Shaping a nanobody against a bacterial UPF0102 protein

A tyrosine near the end of the target chain offers a binder both an aromatic ring and a hydroxyl. It belongs to the bacterial UPF0102 protein E2O60_00695, at a site that also includes a lysine-bearing helix and neighbouring strands. The binder is a 118-residue nanobody, numbered sequentially rather than by an antibody scheme, with binding loops CDR1, CDR2 and CDR3. All structures and binding outcomes here are computed, not measured.

Target: MAVNWNQSKGLHYENLAKKYLVQHGLALLKQNYHCRFGEIDLIMLQQEVLCFIEVKYRNSMKFGGAGSAIPVKKQKKIVKTAMFYIAENDRFKQHPVRFDALLIQQQTDRQTTGINWIQSAFYSE

Starting nanobody: QVQLVQSGGGLVQAGGSLRLSCAASVRVSSIHLVGWYRQAPGKQRELVADIDSDDETSYADSGKGRFTISRDNAKNTVYLQMNRLKPEDTAVYYCHAFILRRGFRAAWGQGTQVTVSS

The predicted pose of the binder on its target:
């Protein structure tokens, strides 16, 4: 099956995010998890913390601007999808849960890629 | 540690109604998302209804129009009202909650049997 250009680009950035997070000690549990409520880009463990990670790519210097936040509607979908994942995987029922964002941005010179890992990007205490 | 205590199950004839209750050991207003799941023997667990902290609800097709999820913050309880019950609704029903308290935690109720006879 041929992968179209947009799918290939998104998978590339998800793989970059995965590699970065593995290098920081996280273990991959699932990539591109889907259910009828939505999807989660990366599900990983940081020690005992079950992390649900949204990967965002920006080809702009406006990553820190108003457009960098995950919209509330998307946040609700991610949380509901995470609840469903945990319901299917009883071993995680006692694990603390965290929702992260991993922002990937093309730098000014277009030859470097900046990565900003925001732990507890939404629904933090 | 959060506990969810369920009640309200039992045996009912087809066409009847039951209301399931799920009482929380923390304030229900601190619960971010509650779902009712069911599991019949030999089948996978399925989500039948859910309600979030803004009282937005959703329903699986199997119970849509017959089941209503609600919560009562004063009683710290989430309800599943089940009307026009069918033998196919026979299952163990579980409530499941995402609680925002020092990070998210999940909690399950103990389960309650619902049996619908023809």
């Amino acid at each position: 099956m041929a992968v179209n250009w947009n799918q290939s680009k998104g998978l590339h950035y998800e793989n970059l995010a995965k590699k970065y997070l593995v290098q920081h000690g996280l273990a991959l549990l699932k990539q591109n998890y889907h259910c009828r409520f939505g999807e989660i880009d990366l599900i990983m463990l940081q020690q005992e913390v079950l992390c649900f990670i949204e990967v965002k790519y920006r080809n702009s210097m406006k990553f820190g601007g108003a457009g960098s936040a995950i919209p509330v509607k998307k946040q609700k979908k991610i949380v509901k999808t995470a609840m469903f994942y945990i319901a299917e995987n009883d071993r995680f029922k006692q694990h603390p849960v965290r929702f992260d964002a991993l922002l990937i941005q093309q730098q000014t010179d277009r030859q470097t890629t900046g990565i900003n890992w925001i732990q507890s990007a939404f629904y933090s205490e | 540690q959060v506990q969810l205590v369920q009640s309200g199950g039992g045996l009912v004839q087809a066409g009847g109604s039951l209301r399931l209750s799920c009482a929380a050991s923390v304030r229900v207003s601190s619960i971010h998302l509650v779902g009712w799941y069911r599991q019949a023997p030999g089948k996978q667990r399925e989500l039948v209804a859910d309600i979030d902290s803004d009282d937005e609800t959703s329903y699986a097709d199997s119970g849509k129009g017959r089941f209503t999820i609600s919560r009562d913050n004063a009683k710290n309880t989430v309800y599943l009202q089940m009307n026009r019950l069918k033998p196919e609704d026979t299952a163990v029903y579980y409530c499941h909650a995402f609680i925002l308290r020092r990070g998210f935690r999940a909690a399950w109720g103990q389960g309650t049997q619902v049996t619908v006879s023809s």

Every mutation is in the nanobody, and each candidate is built from and compared with the best design so far.

Problem: What does mutating Phe104 to Trp in CDR3 do?

Solution: Predicted affinity is higher, and Trp104 is carried forward. Phenylalanine rests against target Val97, Phe99 and Tyr123. Tryptophan keeps the backbone hydrogen bond to Val97, lies against Tyr123 and Ser124, and adds a hydrogen bond to Tyr123's backbone. Its broader ring, with an NH donor, probably suits this partly polar surface.

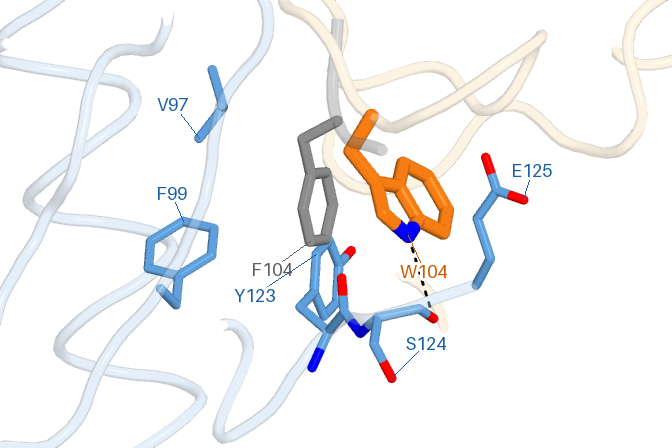
Phe104 to Trp near target Val97, Phe99 and Tyr123, with the old side chain gray, the new one orange and the target blue. These views use one predicted model apiece and draw its polar contacts as dashes; only those that persist from model to model count as bonds in the text.

Problem: How does Ala106 to Leu, also in CDR3, fare?

Solution: It is expected to hurt, so alanine stays. Leucine adds target Met83 to alanine's contact with Ile86, but binder His96 loses target Ile86 and Ala87, and binder Phe98 loses target Tyr123. The larger side chain may crowd its neighbours.

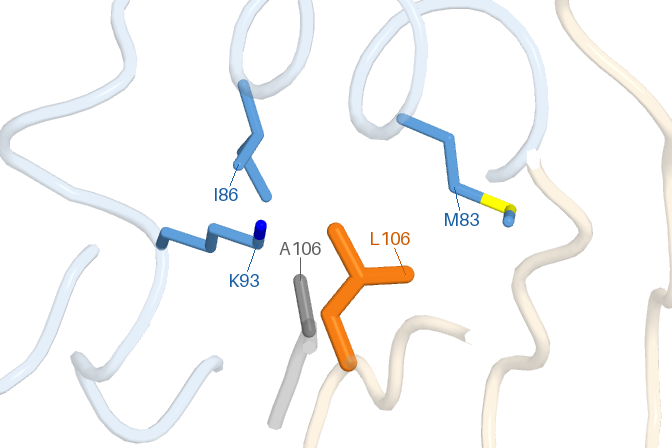
Ala106 to Leu beside target Met83 and Ile86.

Problem: What follows from combining Ser58 to Asp in CDR2 with Arg101 to Gly and Gly103 to Leu in CDR3?

Solution: Predicted binding is improved, and all three are kept. Asp58 turns a hydrogen bond with target Lys80 into a salt bridge. Position 101 has no lasting contact either way. Leu103 trades glycine's backbone hydrogen bond to target Glu125 for nonpolar contact with Val49, Pro96 and Arg98. Binder Trp104 meanwhile gains target Val79, Val97 and Phe99 but loses its bond to Tyr123. No single mutation can claim the gain.

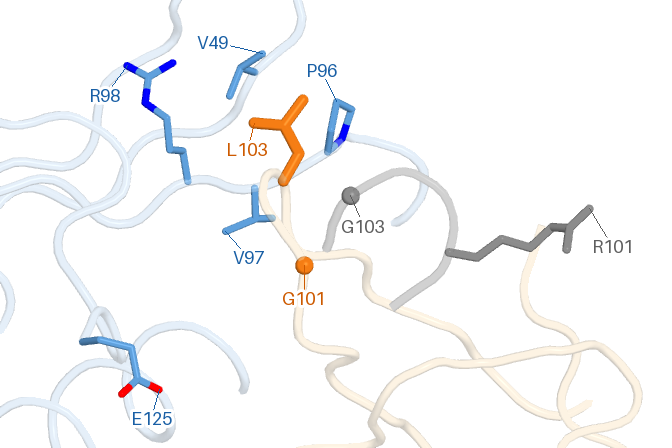
Gly103 to Leu and Arg101 to Gly, with target Val49, Pro96, Arg98 and Glu125.

Problem: What about Gly35 to Thr in CDR1, Asp54 to Ile in CDR2 and Ala97 to Ser in CDR3?

Solution: The set is predicted to be neutral and is not adopted. Positions 35 and 97 only graze target Met83 to begin with. Ile54 forfeits a salt bridge to target Lys76, but binder Asp50 gains one, which may compensate.

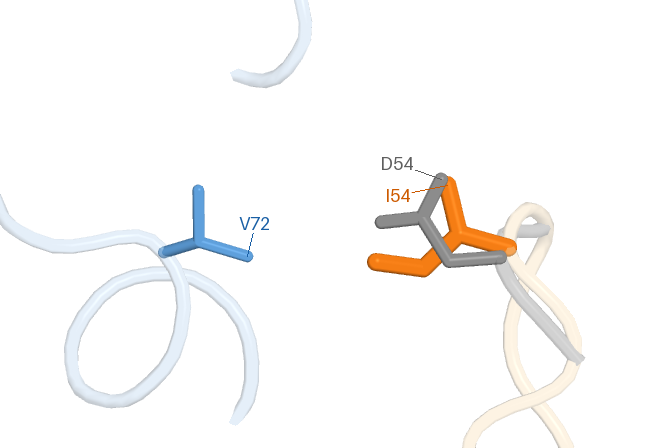
Asp54 to Ile near target Val72, with the old binder overlaid on the new pose.

Problem: Suppose His32 to Tyr in CDR1 accompanies Asp50 to Gly and Glu56 to Arg in CDR2. What happens?

Solution: Predicted affinity is lower, and none is kept. Tyr32 preserves histidine's packing and hydrogen bond with target Tyr123 and adds Val79. Gly50 and Arg56, however, give up salt bridges to target Lys80 and Lys76. Losing acids opposite these lysines is the likely cost.

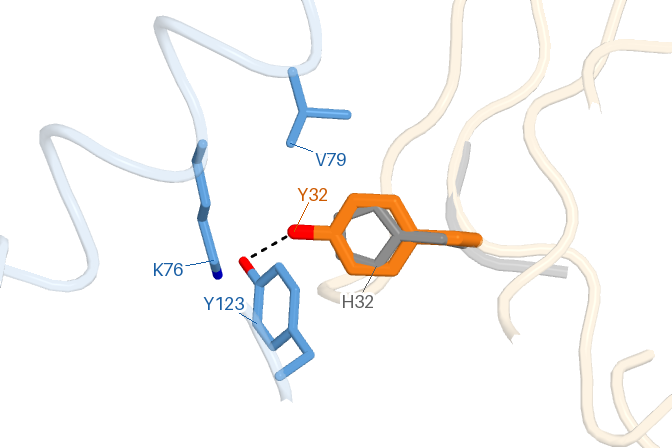
His32 to Tyr among target Lys76, Val79 and Tyr123.

Problem: What is the effect of reverting Asp58 to Ser?

Solution: Predicted binding is unchanged, and Asp58 remains. A hydrogen bond to target Lys80 seems to serve as well as the salt bridge. The earlier three-mutation gain therefore probably comes from its CDR3 changes.

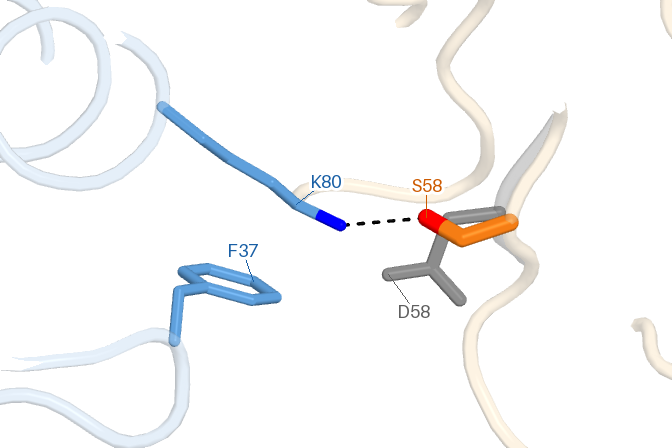
Asp58 to Ser beside target Phe37 and Lys80.

Problem: How does Leu33 to Val in CDR1 compare?

Solution: The mutation is predicted to be neutral, so leucine stays. The shorter valine still touches target Met83 but no longer reaches Lys80, a contact that appears dispensable.

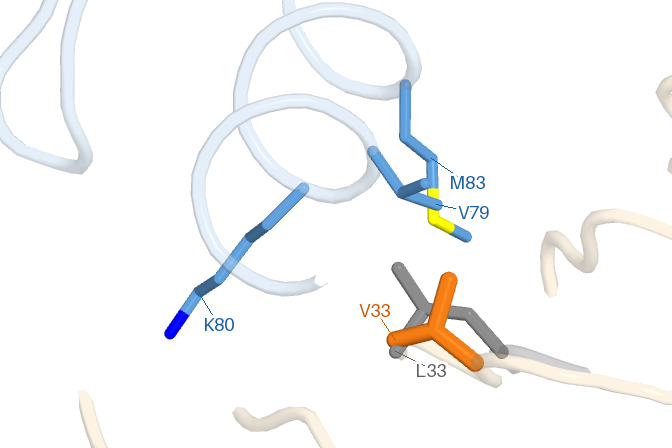
Leu33 to Val facing target Val79, Lys80 and Met83.

Problem: What does lengthening Asp58 to Glu do?

Solution: Predicted affinity is about the same, and aspartate is retained. Glutamate keeps the salt bridge to target Lys80 and also touches target Phe37. This position seems to accept several polar side chains.

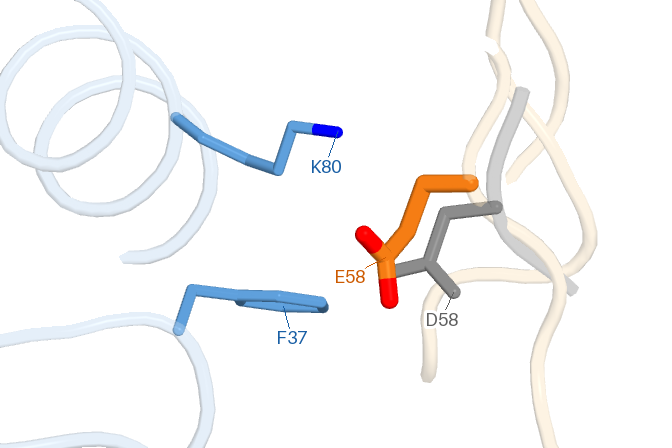
Asp58 to Glu with target Phe37 and Lys80.

Problem: And if Asp58 to Glu comes with Glu56 to Trp and Ala97 to Val?

Solution: Again predicted binding is unchanged, and the candidate is set aside. Glu58 still pairs with target Lys80, Trp56 loses the salt bridge to Lys76, and Val97 of the binder loses alanine's faint touch on target Met83. Binder Asp52 and Asp54 may satisfy Lys76 well enough.

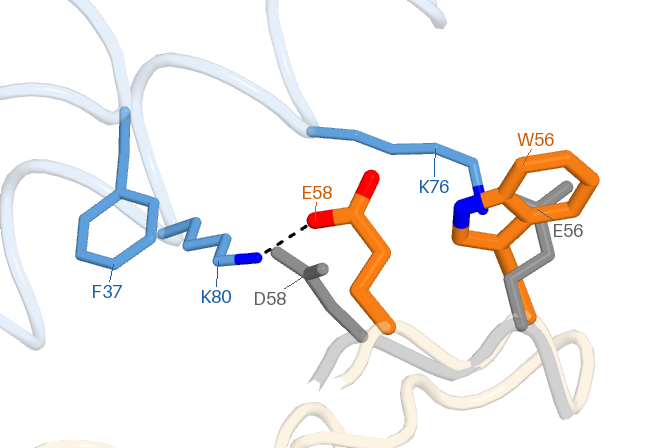
Asp58 to Glu and Glu56 to Trp near target Phe37, Lys76 and Lys80.

Problem: How does His32 to Tyr perform alone?

Solution: It is predicted to be beneficial and joins the best design so far. Histidine's contacts with target Tyr123 give way to packing against Val79, a nonpolar partner suited to the larger ring. Binder Arg102 gains Tyr123 as Trp104 leaves it, and binder Trp108 gains target Met83. This supports blaming the CDR2 mutations for the earlier combination's loss.

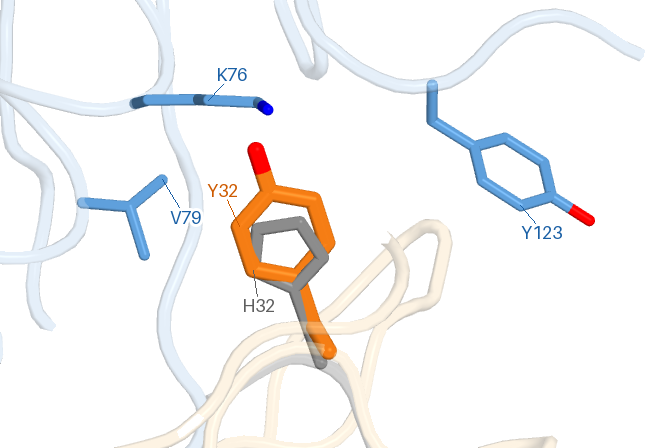
His32 to Tyr with target Lys76, Val79 and Tyr123.

Problem: What comes of Asp54 to Asn, Arg102 to Ser and Leu103 to Ala together?

Solution: Predicted binding is sharply reduced, and all are discarded. Asn54 loses the salt bridge to target Lys76. Ser102 lacks arginine's packing on target Tyr123 and its backbone hydrogen bond to Ser120. Ala103 only brushes target Pro96 and Val97, where leucine lies against Pro96 and Arg98. The smaller CDR3 side chains plausibly leave too much uncovered, though this candidate cannot apportion the loss.

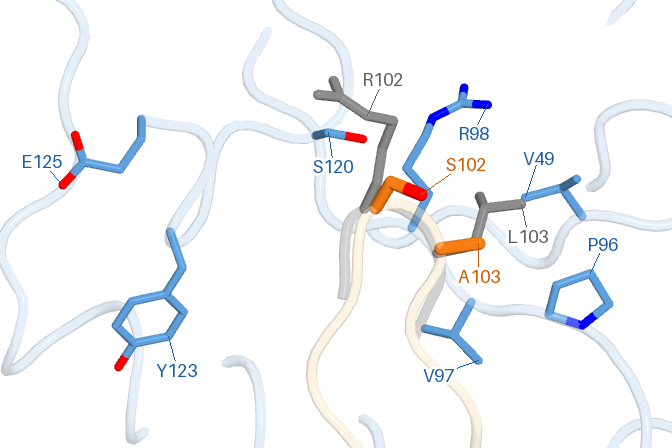
Arg102 to Ser and Leu103 to Ala near target Pro96, Arg98, Ser120 and Tyr123.

Problem: What does Leu103 to Trp do?

Solution: Predicted affinity is much lower, so leucine stays. Tryptophan keeps target Pro96 and Arg98 and adds Val49, but binder Arg102 loses its backbone hydrogen bond to target Ser120. The bulky ring may displace the loop, although the contacts hardly explain so large a drop.

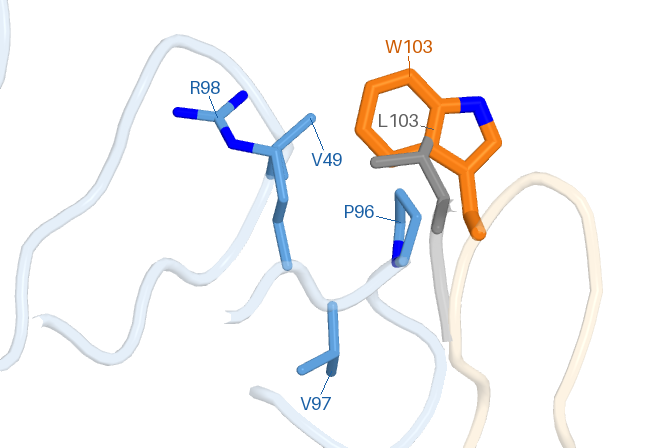
Leu103 to Trp against target Val49, Pro96 and Arg98.

Problem: How does Trp104 to Ile fare?

Solution: It is expected to hurt considerably and is dropped. Isoleucine keeps the backbone hydrogen bond to target Val97 and touches Val97, Phe99 and Tyr123, but loses Val79. Binder Tyr32 also loses Val79. Since tryptophan outperforms phenylalanine too, a large, flat ring probably fills this space best.

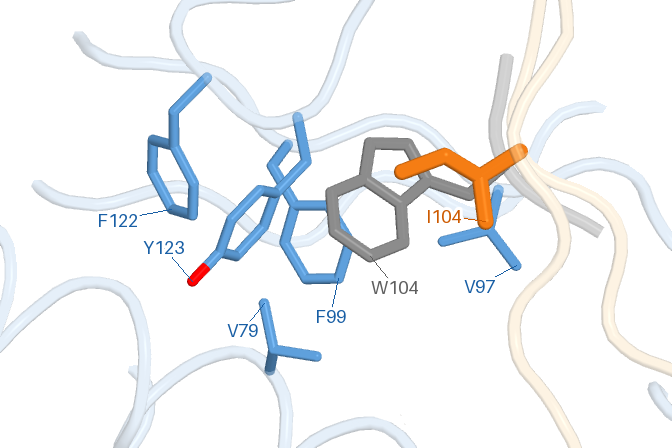
Trp104 to Ile among target Val79, Val97, Phe99 and Tyr123.

Problem: What results from Asp50 to Ser, Asp52 to Arg and Gly101 to Lys?

Solution: The set is predicted to be strongly deleterious and is rejected. Ser50 loses the salt bridge to target Lys80, and Arg52 replaces one to Lys76 with a nearby positive charge. Lys101 finds no steady partner, where glycine skims target Tyr123. Binder Glu56 also loses Lys76, and binder Arg102 loses target Ser120 and Tyr123. Repulsion and lost charge pairing probably both contribute.

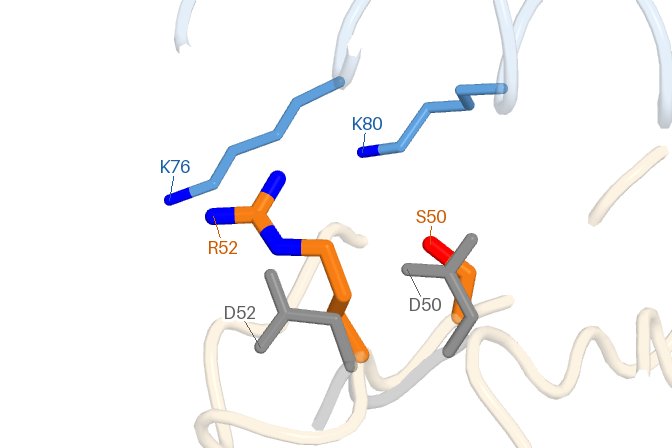
Asp52 to Arg and Asp50 to Ser opposite target Lys76 and Lys80.

Problem: What does Asp54 to Asn do by itself?

Solution: Predicted binding is unchanged, and aspartate remains. The salt bridge to target Lys76 is lost, but nearby acids apparently suffice. The steep loss in the earlier candidate containing Asn54 thus points to Ser102, Ala103 or both.

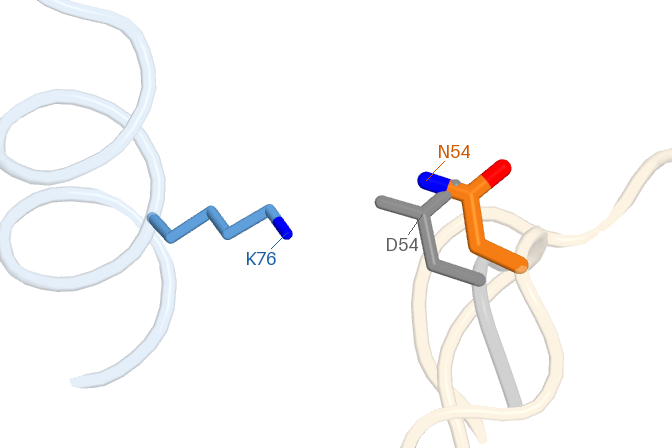
Asp54 to Asn beside target Lys76.

Problem: How do Tyr32 to Phe, Leu100 to Phe in CDR3 and Leu103 to Met act together?

Solution: Predicted affinity is lower, and none is adopted. Phe32 adds target Lys76 and Tyr123 to Val79. Phe100 lies against Tyr123, where leucine only grazes target Phe122, and Met103 adds target Val49 to Pro96 and Arg98. Binder Arg102 loses Tyr123, perhaps crowded out, but the contacts do not identify a cause.

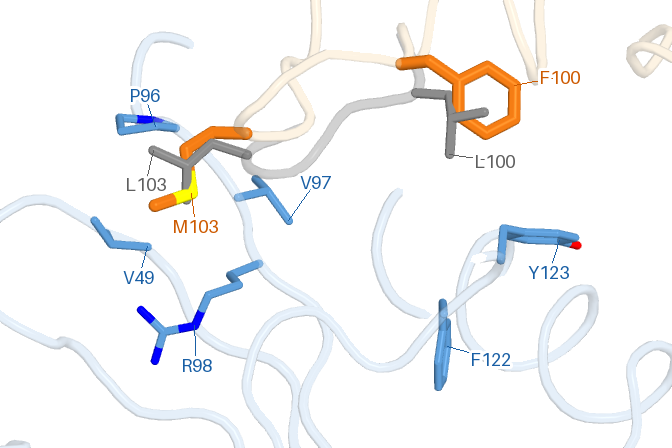
Leu103 to Met and Leu100 to Phe near target Val49, Pro96, Arg98 and Tyr123.

Problem: What is the effect of Leu33 to Phe?

Solution: Predicted binding is reduced, so Leu33 stays. Phenylalanine adds target Met83 to leucine's contact with Lys80, while binder Trp108 loses Met83. Given that valine is tolerated, the ring may be too bulky against this helix.

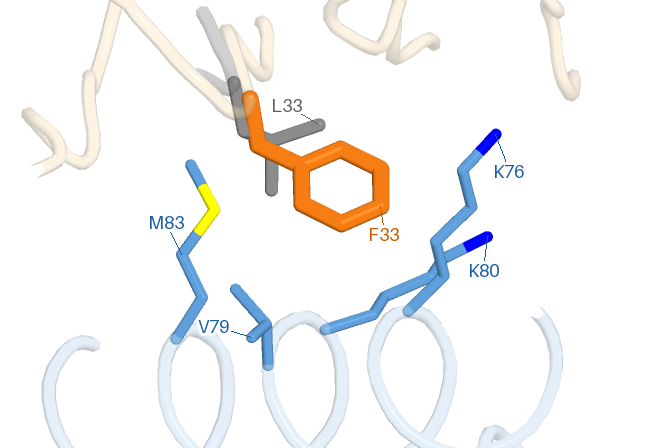
Leu33 to Phe facing target Lys80 and Met83.

The best design overall carries His32 to Tyr, Ser58 to Asp, Arg101 to Gly, Gly103 to Leu and Phe104 to Trp. Its predicted binding is much improved over the start, and its interface is modelled with confidence.

Final nanobody: QVQLVQSGGGLVQAGGSLRLSCAASVRVSSIYLVGWYRQAPGKQRELVADIDSDDETDYADSGKGRFTISRDNAKNTVYLQMNRLKPEDTAVYYCHAFILGRLWRAAWGQGTQVTVSS

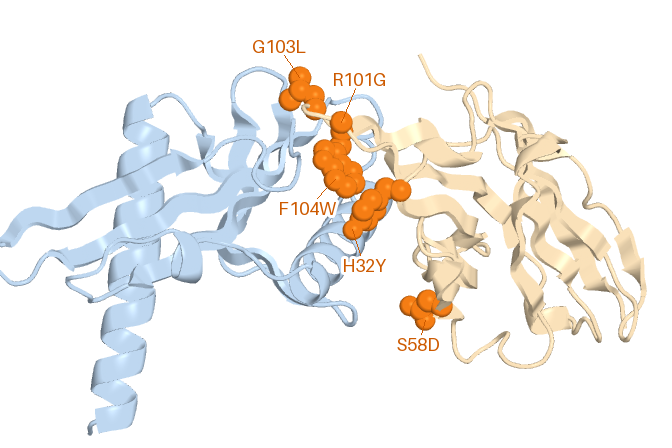
The whole final complex, with the target pale blue, the binder pale orange and side chains that differ from the start as orange spheres.

The predictions favor aromatic cover for target Val79, Val97 and Phe99, supplied by binder Trp104, Tyr32 and Phe98, with Trp104's backbone bonded to Val97. They favor a medium-sized leucine at binder position 103 against target Pro96 and Arg98, beside an Arg102 that reaches target Ser120 and Tyr123. Opposite target Lys76 and Lys80 they favor an acidic CDR2. Individual charges at 54, 56 or 58 appear expendable, but candidates that remove Asp50 and put arginine at 52 or 56 have lower predicted affinity. The other changes to avoid are a smaller side chain at 104, shrinking 102 and 103 together, and extra bulk at 33, 103 or 106, where touching more target residues comes with weaker predicted binding.